# Editing a nanobody against a Bacteroidota glyoxalase

Target, a glyoxalase from Bacteroidota (possibly one domain of it): MRPEIITQPSESVLESFQNQTLRPILKQQNELLLAIFRQYVSVRKGAFYKLSETEQLEYISHSVKRDMKFKHYLEGIIAGHFTLEEYQLFLENEEELTKRLINLLVQRLQSQLRLLTK

Starting nanobody, numbered sequentially rather than by an antibody scheme: EVQLQASGGGFVQPGGSLRLSCAASGSSFSDYGMGWFRQAPGKEREFVSAIYDFEGDVSYYADSVKGRFTISRDNSKNTVYLQMNSLRAEDTATYYCAPGFLGFLSGDSDYWGQGTQVTVSS

This is the structural model for those sequences.
Amino acid sequence: MRPEIITQPSESVLESFQNQTLRPILKQQNELLLAIFRQYVSVRKGAFYKLSETEQLEYISHSVKRDMKFKHYLEGIIAGHFTLEEYQLFLENEEELTKRLINLLVQRLQSQLRLLTK
Amino acid sequence: EVQLQASGGGFVQPGGSLRLSCAASGSSFSDYGMGWFRQAPGKEREFVSAIYDFEGDVSYYADSVKGRFTISRDNSKNTVYLQMNSLRAEDTATYYCAPGFLGFLSGDSDYWGQGTQVTVSS
């Protein structure tokens, strides 16, 4: 009798969910995400706008990855757009797909930095 | 995960030029922004340039390199380039490529490749 091998989820499974579910939702919600980030900065007295461009990129990464209240808020907004089937798939690989979602959120905001600073 | 390999460094006189390359393997190259960072001996690693694939290329530069360095990408080859012109002694460093700013402040050293040495000296 052969023992069952415990394996990590394949990159193709994670990449498929990312490209078929996460990216389309992030694109659809782009204007809302920009508005949410502007509000986040406003509550903090606009310190973001006094930073250099490099520091602004770091601010975005830190805020989305390390401010757990903000991170969970953003995660909830995106997950609210899952179908039930998508949510069940997400849960099967939750740790890795959460990392991918957070990275995509950071990338999306950083790529639009000049729009955020207008 | 993205596996990154920087290359193209070398020895050059002040005012010279070099082109660095960063080839990605493993994970999809287009999933992340890509960045160049550098570290001189005894100094903190610092940001040089980044490029994002967002409805066309979006690029950023540290003030110290603006106008001298140009970042570009070729998605068909999973490669990012850094064209370095008008090189100065203070550009001497080991240059690293990494996914955007994803690992820069967190100390996620697993994203950093081997780096490539650039030495600018007369």
């Amino acid at each position: 009798m052969r023992p069952e091998i415990i394996t990590q989820p394949s990159e193709s499974v994670l990449e498929s969910f990312q490209n078929q579910t996460l990216r389309p939702i992030l694109k659809q919600q782009n204007e809302l995400l920009l508005a949410i980030f502007r509000q986040y900065v406003s509550v903090r007295k606009g310190a973001f706008y006094k930073l250099s461009e490099t520091e602004q990129l770091e601010y975005i990464s830190h805020s989305v990855k390390r401010d757990m209240k903000f991170k969970h808020y953003l995660e909830g907004i995106i997950a609210g757009h899952f179908t039930l089937e998508e949510y069940q798939l997400f849960l099967e690989n939750e740790e890795e797909l959460t990392k991918r979602l957070i990275n995509l959120l950071v990338q999306r905001l950083q790529s639009q930095l000049r729009l955020l600073t207008k | 995960e993205v596996q990154l390999q920087a290359s193209g460094g070398g020895f050059v006189q002040p005012g010279g030029s070099l082109r660095l390359s960063c080839a990605a393997s493993g994970s999809s190259f287009s999933d992340y922004g890509m960045g160049w960072f550098r570290q001189a001996p005894g100094k903190e690693r610092e940001f040089v340039s980044a490029i994002y694939d967002f409805e066309g290329d979006v690029s950023y530069y540290a003030d110290s390199v603006k106008g001298r360095f140009t970042i570009s990408r070729d998605n068909s080859k999973n490669t990012v380039y850094l064209q370095m012109n008008s090189l100065r002694a203070e550009d001497t460093a080991t240059y690293y490529c990494a996914p955007g700013f994803l690992g820069f402040l967190s100390g996620d050293s697993d994203y950093w490749g081997q780096g490539t040495q650039v030495t600018v000296s007369s």

All structures and outcomes here were computed, so every verdict reflects a prediction rather than a measured affinity.

## Round 1: G33→A

The CDR1 edit G33→A improved predicted binding. Glycine had only grazed the target's Q107, whereas alanine packed against it and hydrogen-bonded to it through the backbone. The added methyl group probably filled a small gap, outweighing the loss of contact between binder Y32 and target N103. This variant became the working design.

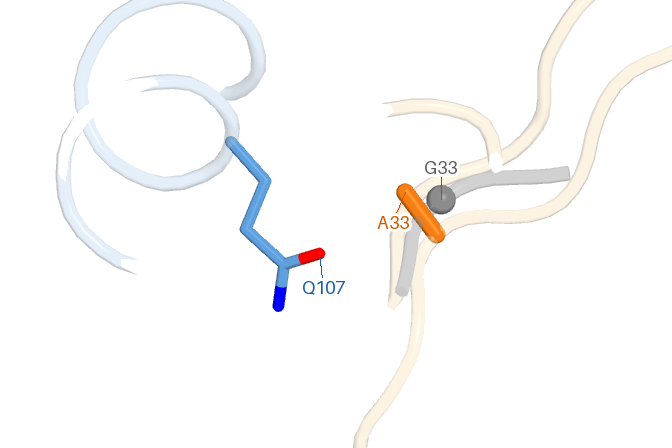
G33→A beside target Q107, with the old side chain in gray, the new one in orange and target residues in blue. Dashes in these pictures mark polar contacts in a single prediction; a bond that most other predictions lack is treated as absent in the text.

## Round 2: Y52→I

With Y52→I in CDR2, predicted binding was greatly reduced. The tyrosine had lain against target Q107, Q110 and S111 and hydrogen-bonded to Q110. Isoleucine has neither a flat ring nor a hydroxyl to offer this polar stretch of helix, which may explain why the variant could not be placed reliably. Y52 stayed.

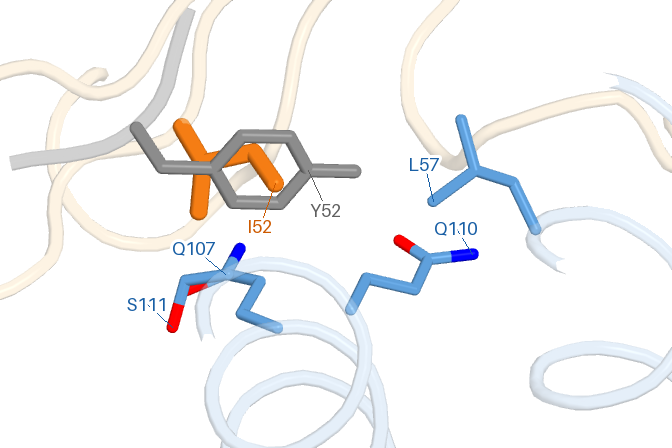
Y52→I with target L57, Q107, Q110 and S111.

## Round 3: S27→T, Y52→E and G100→F

Together, S27→T, Y52→E and G100→F underperformed badly in silico and were discarded. Binder S27 had only brushed target E15, and binder G100 had lacked a steady partner. No dependable pose emerged to reveal new contacts. Losing Y52 could have been enough, given round 2, but the other edits may have contributed.

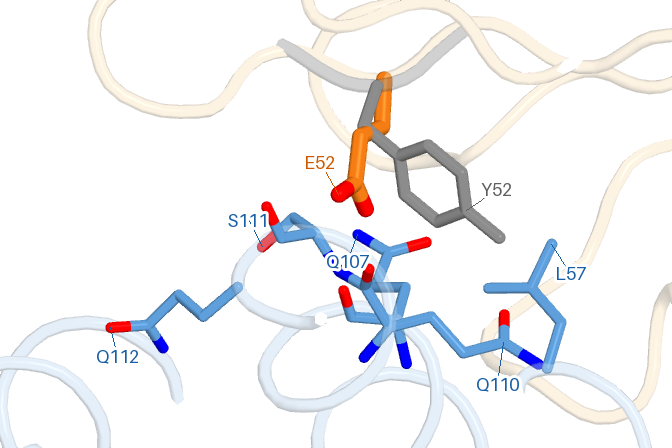
Y52→E, with the variant laid onto the earlier design's pose, beside target L57, Q107, Q110, S111 and Q112.

## Round 4: D57→V, G100→P and F101→G

The predicted effect of D57→V, G100→P and F101→G was positive. In CDR3, the new proline packed against target Q107, while position 101 kept its backbone hydrogen bond to target K65. Binder residue 57 had no lasting contact before or after.

Elsewhere, binder E55 gained a salt bridge to target R108, and binder Y60 bonded to the backbone of target L113. Binder F54 traded target Q112 for Q107, and A33 lost its hydrogen bond. Proline may have helped by restricting the loop, though no edit was tested separately. All three entered the working design.

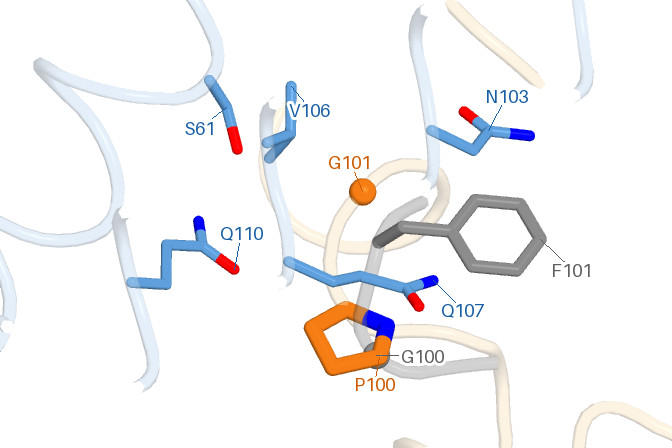
F101→G and G100→P with target S61, N103, V106, Q107 and Q110.

## Round 5: S28→T

S28→T in CDR1 left predicted binding essentially unchanged. Serine had skimmed target R100, whereas threonine rested on target E15. Binder Y32 also gained packing and a hydrogen bond with target Q18. These added contacts brought no clear benefit, and the edit was set aside.

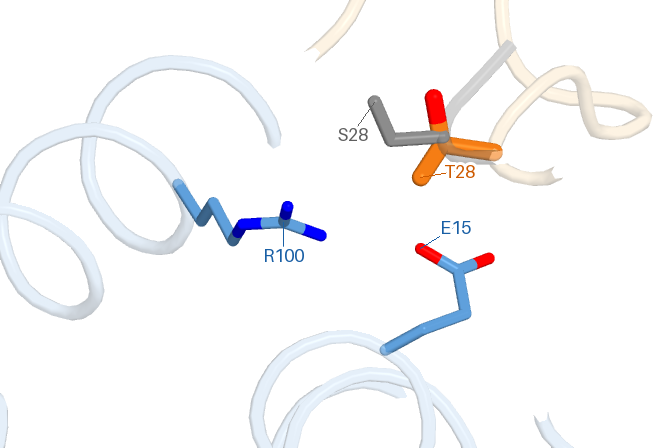
S28→T with target E15 and R100.

## Round 6: S28→T, F54→L and G56→Y

The combination of S28→T, F54→L and G56→Y outperformed the working design in silico and replaced it. T28 again met target E15. In CDR2, phenylalanine had packed on target Q107 and R108, and leucine retained the R108 contact. Position 56 remained without a steady partner. Binder E55 gained contact with target K27, while P100 drew away from target Q107.

Since S28→T alone had been neutral, the gain probably involved the CDR2 edits, but the contacts did not settle how.

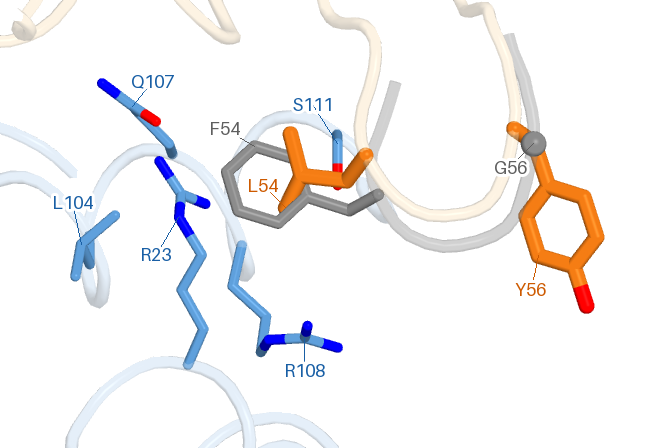
F54→L and G56→Y with target R23, L104, Q107, R108 and S111.

## Round 7: L54→R, L105→F and S106→G

Predicted binding fell with L54→R, L105→F and S106→G. The new arginine left target R108 and lay against target R23, bringing positive charges together. In CDR3, F105 covered the same target residues as leucine had (S61, H62, K65 and R66), while G106 lost serine's faint contact with R66.

Binder Y32 also lost target R23, and Y60 lost its bond to the backbone of target S111. Repulsion was a plausible cause, though not an isolated one. The set was dropped.

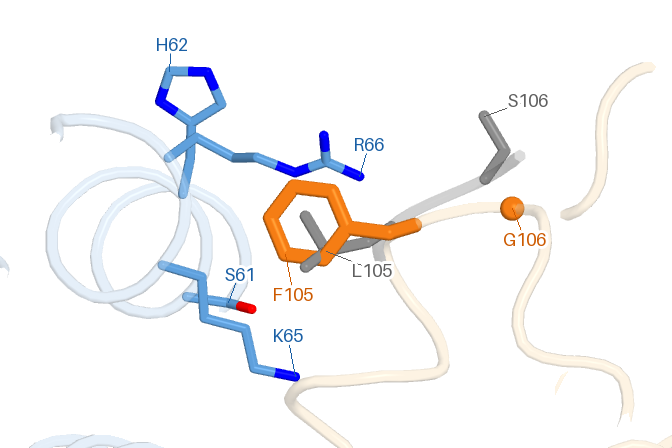
L105→F and S106→G with target S61, H62, K65 and R66.

## Round 8: D31→H, Y52→T and G101→D

D31→H, Y52→T and G101→D had a strongly negative predicted effect, and the pose shifted. Where D31 had only skimmed target R23, histidine hydrogen-bonded to target Q18 and R100 and packed on R100, N103 and L104. T52 kept tyrosine's packing partners but bonded to target S111 instead of Q110. D101, like glycine, made only marginal contact.

Binder Y60 lost its hold on target R114 and the S111 backbone. The richer CDR1 contacts apparently could not offset the changes elsewhere, and no edit was kept.

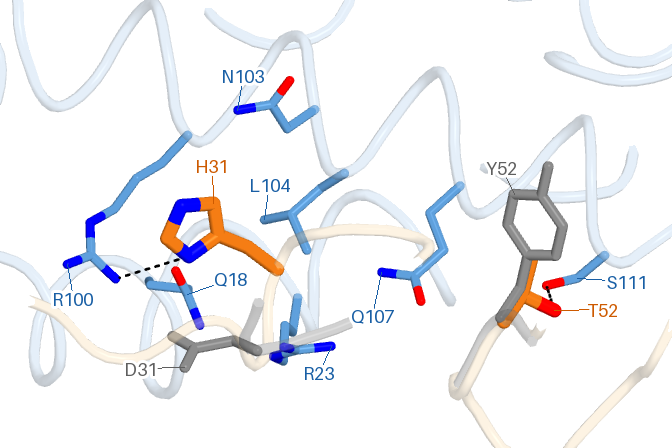
D31→H and Y52→T, with the old binder laid onto the new pose, beside target Q18, R23, R100, N103, L104, Q107 and S111.

## Round 9: F104→L

The CDR3 edit F104→L was predicted to destabilize the complex. Phenylalanine had spread across target T54, L57 and E58, but leucine hardly reached E58. Neighboring binder L105 also lost its packing on target S61, H62 and K65, although G101 regained a backbone bond to K65. The ring therefore seemed both to cover the helix and to position its neighbor. F104 was retained.

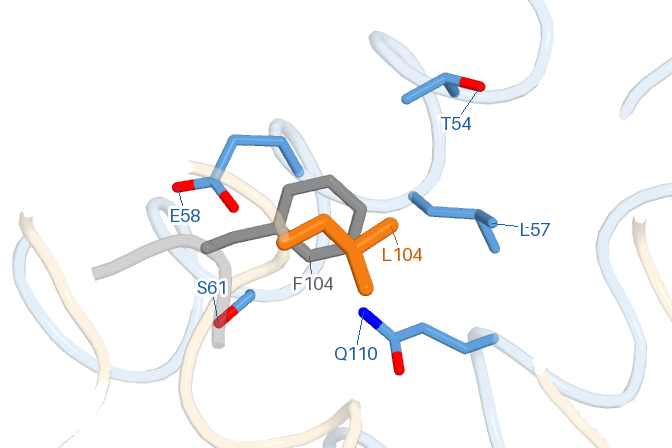
F104→L with target T54, L57, E58, S61 and Q110.

## Round 10: L54→W

L54→W underperformed in silico. Tryptophan kept leucine's contact with target R108 and added target L104, but binder L105 lost contact with target S61. The bulky ring may have disturbed how the nanobody sat, though the contacts gave no firm explanation. Leucine stayed.

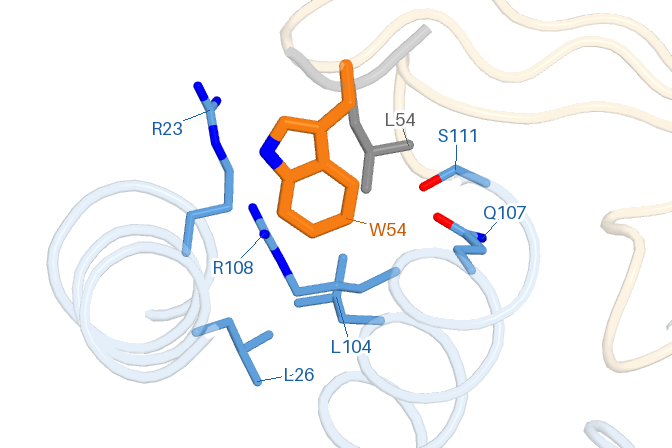
L54→W with target R23, L26, L104, Q107, R108 and S111.

## Round 11: T28→L, L54→P and S106→E

Introducing T28→L, L54→P and S106→E sharply reduced predicted binding. None of the new residues held a steady contact, so position 28 gave up target E15, position 54 gave up R108, and position 106 lost its light touch on R66. Binder S27 and S30 found new partners, but Y60 and L105 lost some of theirs. Proline may have distorted CDR2, although the losses could not be assigned to one edit. The working design stood.

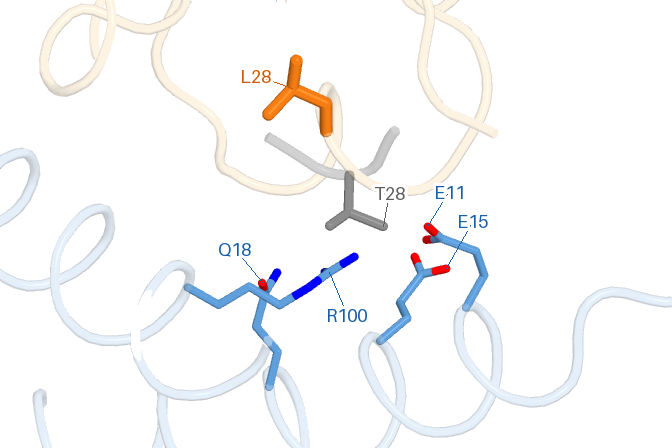
T28→L with target E11, E15, Q18 and R100.

## Round 12: G101→E

G101→E was predicted to stabilize the complex. Glycine had made only glancing contacts with target S61, K65, V106 and Q110. Glutamate packed against target N103, V106 and Q107, hydrogen-bonded to Q107, and bonded to K65 through its backbone. Binder V58 also settled on target S111, and binder K66 formed a salt bridge with target E53.

Glutamate's length and polar tip probably let it reach partners that the shorter aspartate had missed in round 8, although that variant carried other edits. E101 joined the working design.

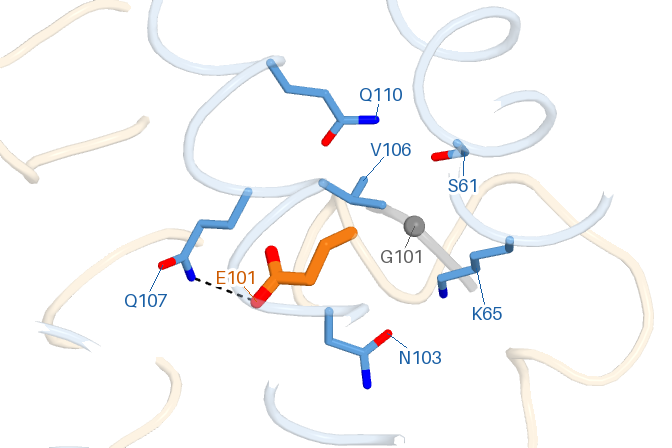
G101→E with target S61, K65, N103, V106, Q107 and Q110.

## Round 13: S106→P

S106→P made no appreciable difference to predicted binding. Serine's slight contact with target R66 became a backbone hydrogen bond, suggesting that this position tolerated proline but contributed little. The edit was not carried forward.

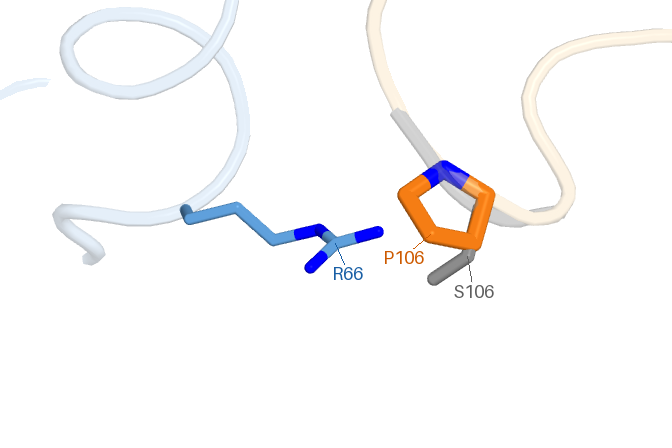
S106→P with target R66.

## Round 14: Y52→H, F104→Y and S106→G

The variant carrying Y52→H, F104→Y and S106→G fell far below the working design in silico. H52 still packed on target Q110 and S111 but lost Q107 and the hydrogen bond to Q110. Residue 104 moved from target L57 and E58 to S61 and H62, perhaps because its new hydroxyl suited the old site poorly. G106 had no stable partner.

Binder F47 also lost target L57, and Y60 lost its bonds to the backbone of target S111 and L113. Either aromatic edit could have been costly, and the set was discarded.

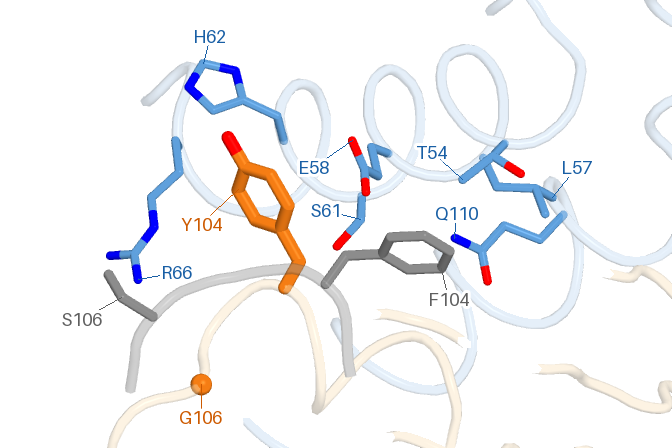
F104→Y and S106→G with target T54, L57, E58, S61, H62, R66 and Q110.

## Round 15: P100→T

For P100→T, the predicted effect was negative. Both residues only grazed target S61 and Q110, so direct contacts did not explain the result. Binder T28, Y32 and V58 lost contacts, while D31 gained a salt bridge to target R23 but approached the like-charged target E15. Proline's contribution was probably to loop shape, and it stayed.

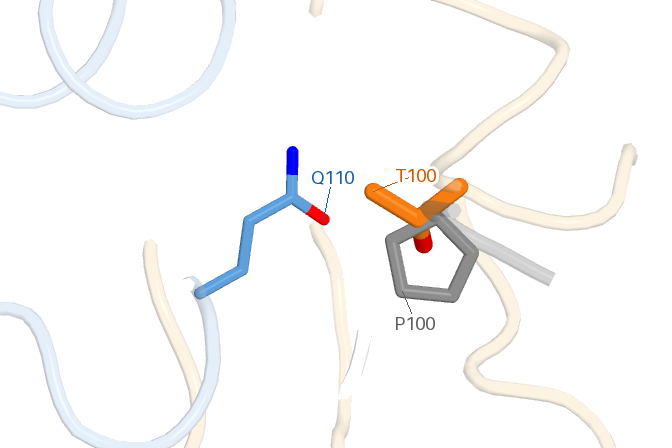
P100→T with target Q110.

## Round 16: P100→K, E101→G and L102→G

P100→K, E101→G and L102→G were predicted to destabilize the complex severely. Positions 100 and 102, previously in only light contact, formed backbone hydrogen bonds to target Q107 and S61, respectively. However, G101 lost glutamate's packing and hydrogen bonds, and binder F47 came away from target T54 and L57. Removing P100 and E101 together fitted the lessons of rounds 12 and 15, and adjacent glycines may have loosened the loop further. None was kept.

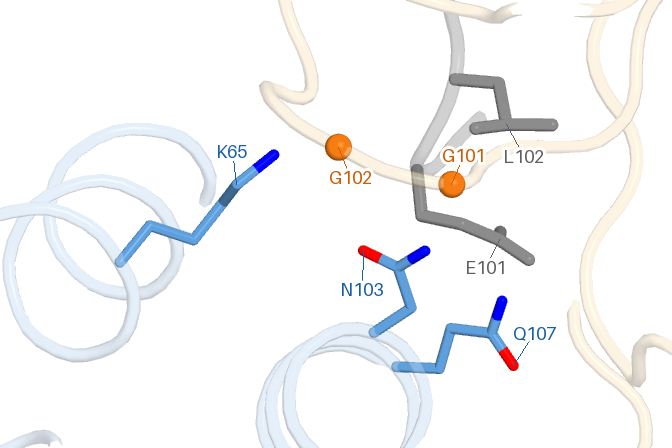
E101→G and L102→G, with the old binder laid onto the new pose, beside target K65, N103 and Q107.

## Round 17: E55→R

The CDR2 edit E55→R greatly reduced predicted binding. Glutamate had formed a salt bridge with target R108, and the arginine variant yielded no trustworthy pose. Reversing the charge probably turned attraction into repulsion, so E55 remained.

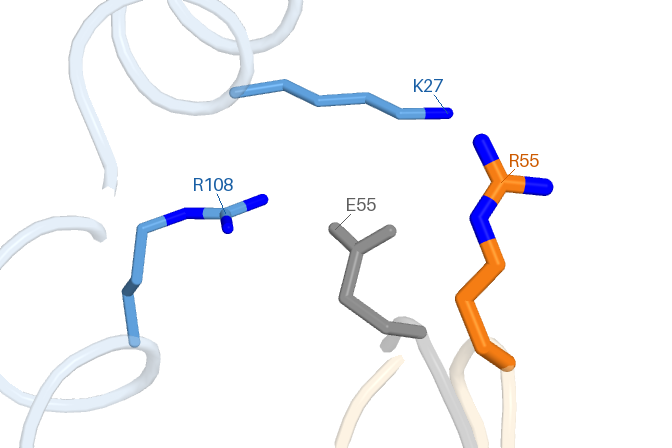
E55→R, with the variant laid onto the earlier design's pose, beside target K27 and R108.

## The resulting design

The best design came from round 12 and carried S28→T, G33→A, F54→L, G56→Y, D57→V, G100→P and F101→E. It far outperformed the starting nanobody in silico, and its interface was predicted with confidence.

Final sequence: EVQLQASGGGFVQPGGSLRLSCAASGSTFSDYAMGWFRQAPGKEREFVSAIYDLEYVVSYYADSVKGRFTISRDNSKNTVYLQMNSLRAEDTATYYCAPPELGFLSGDSDYWGQGTQVTVSS

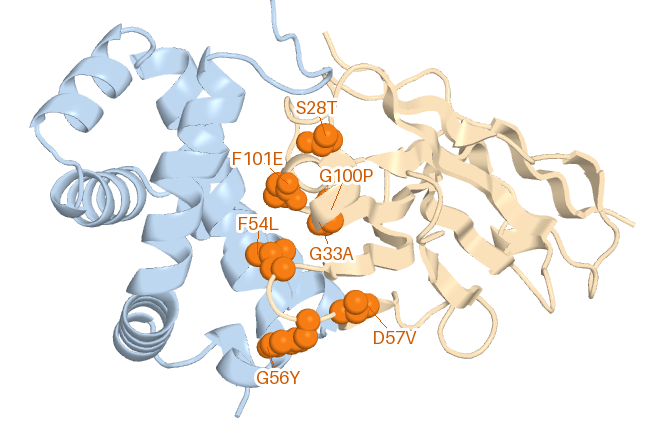
The whole final complex, with the target in pale blue, the binder in pale orange and side chains that differ from the start as orange spheres.

## What this target wants from a binder

Along the target helix from N103 to L113, the predictions favored tyrosine at binder position 52 to cover Q107, Q110 and S111, a small alanine at 33, and a long, polar glutamate at 101. Binder Y60 supported this patch by bonding to the target backbone. Beside target R108, they favored a negative charge at binder 55 and leucine over tryptophan at 54.

Along the target helix from E53 to R66, they favored phenylalanine at binder 104 against L57 and E58, with F47 and L105 providing further hydrophobic cover. Binder K66 and D108 paired with target E53 and K65, and proline at binder 100 appeared to help shape CDR3.

The predictions argued against replacing binder Y52, shrinking F104, removing P100 or reversing the charge of E55. More tentatively, they disfavored a positive charge at binder 54, near target R23. Extra contacts at binder 28 or 106 counted for little on their own, so the predictions favored preserving the central fit over adding contacts at its edges.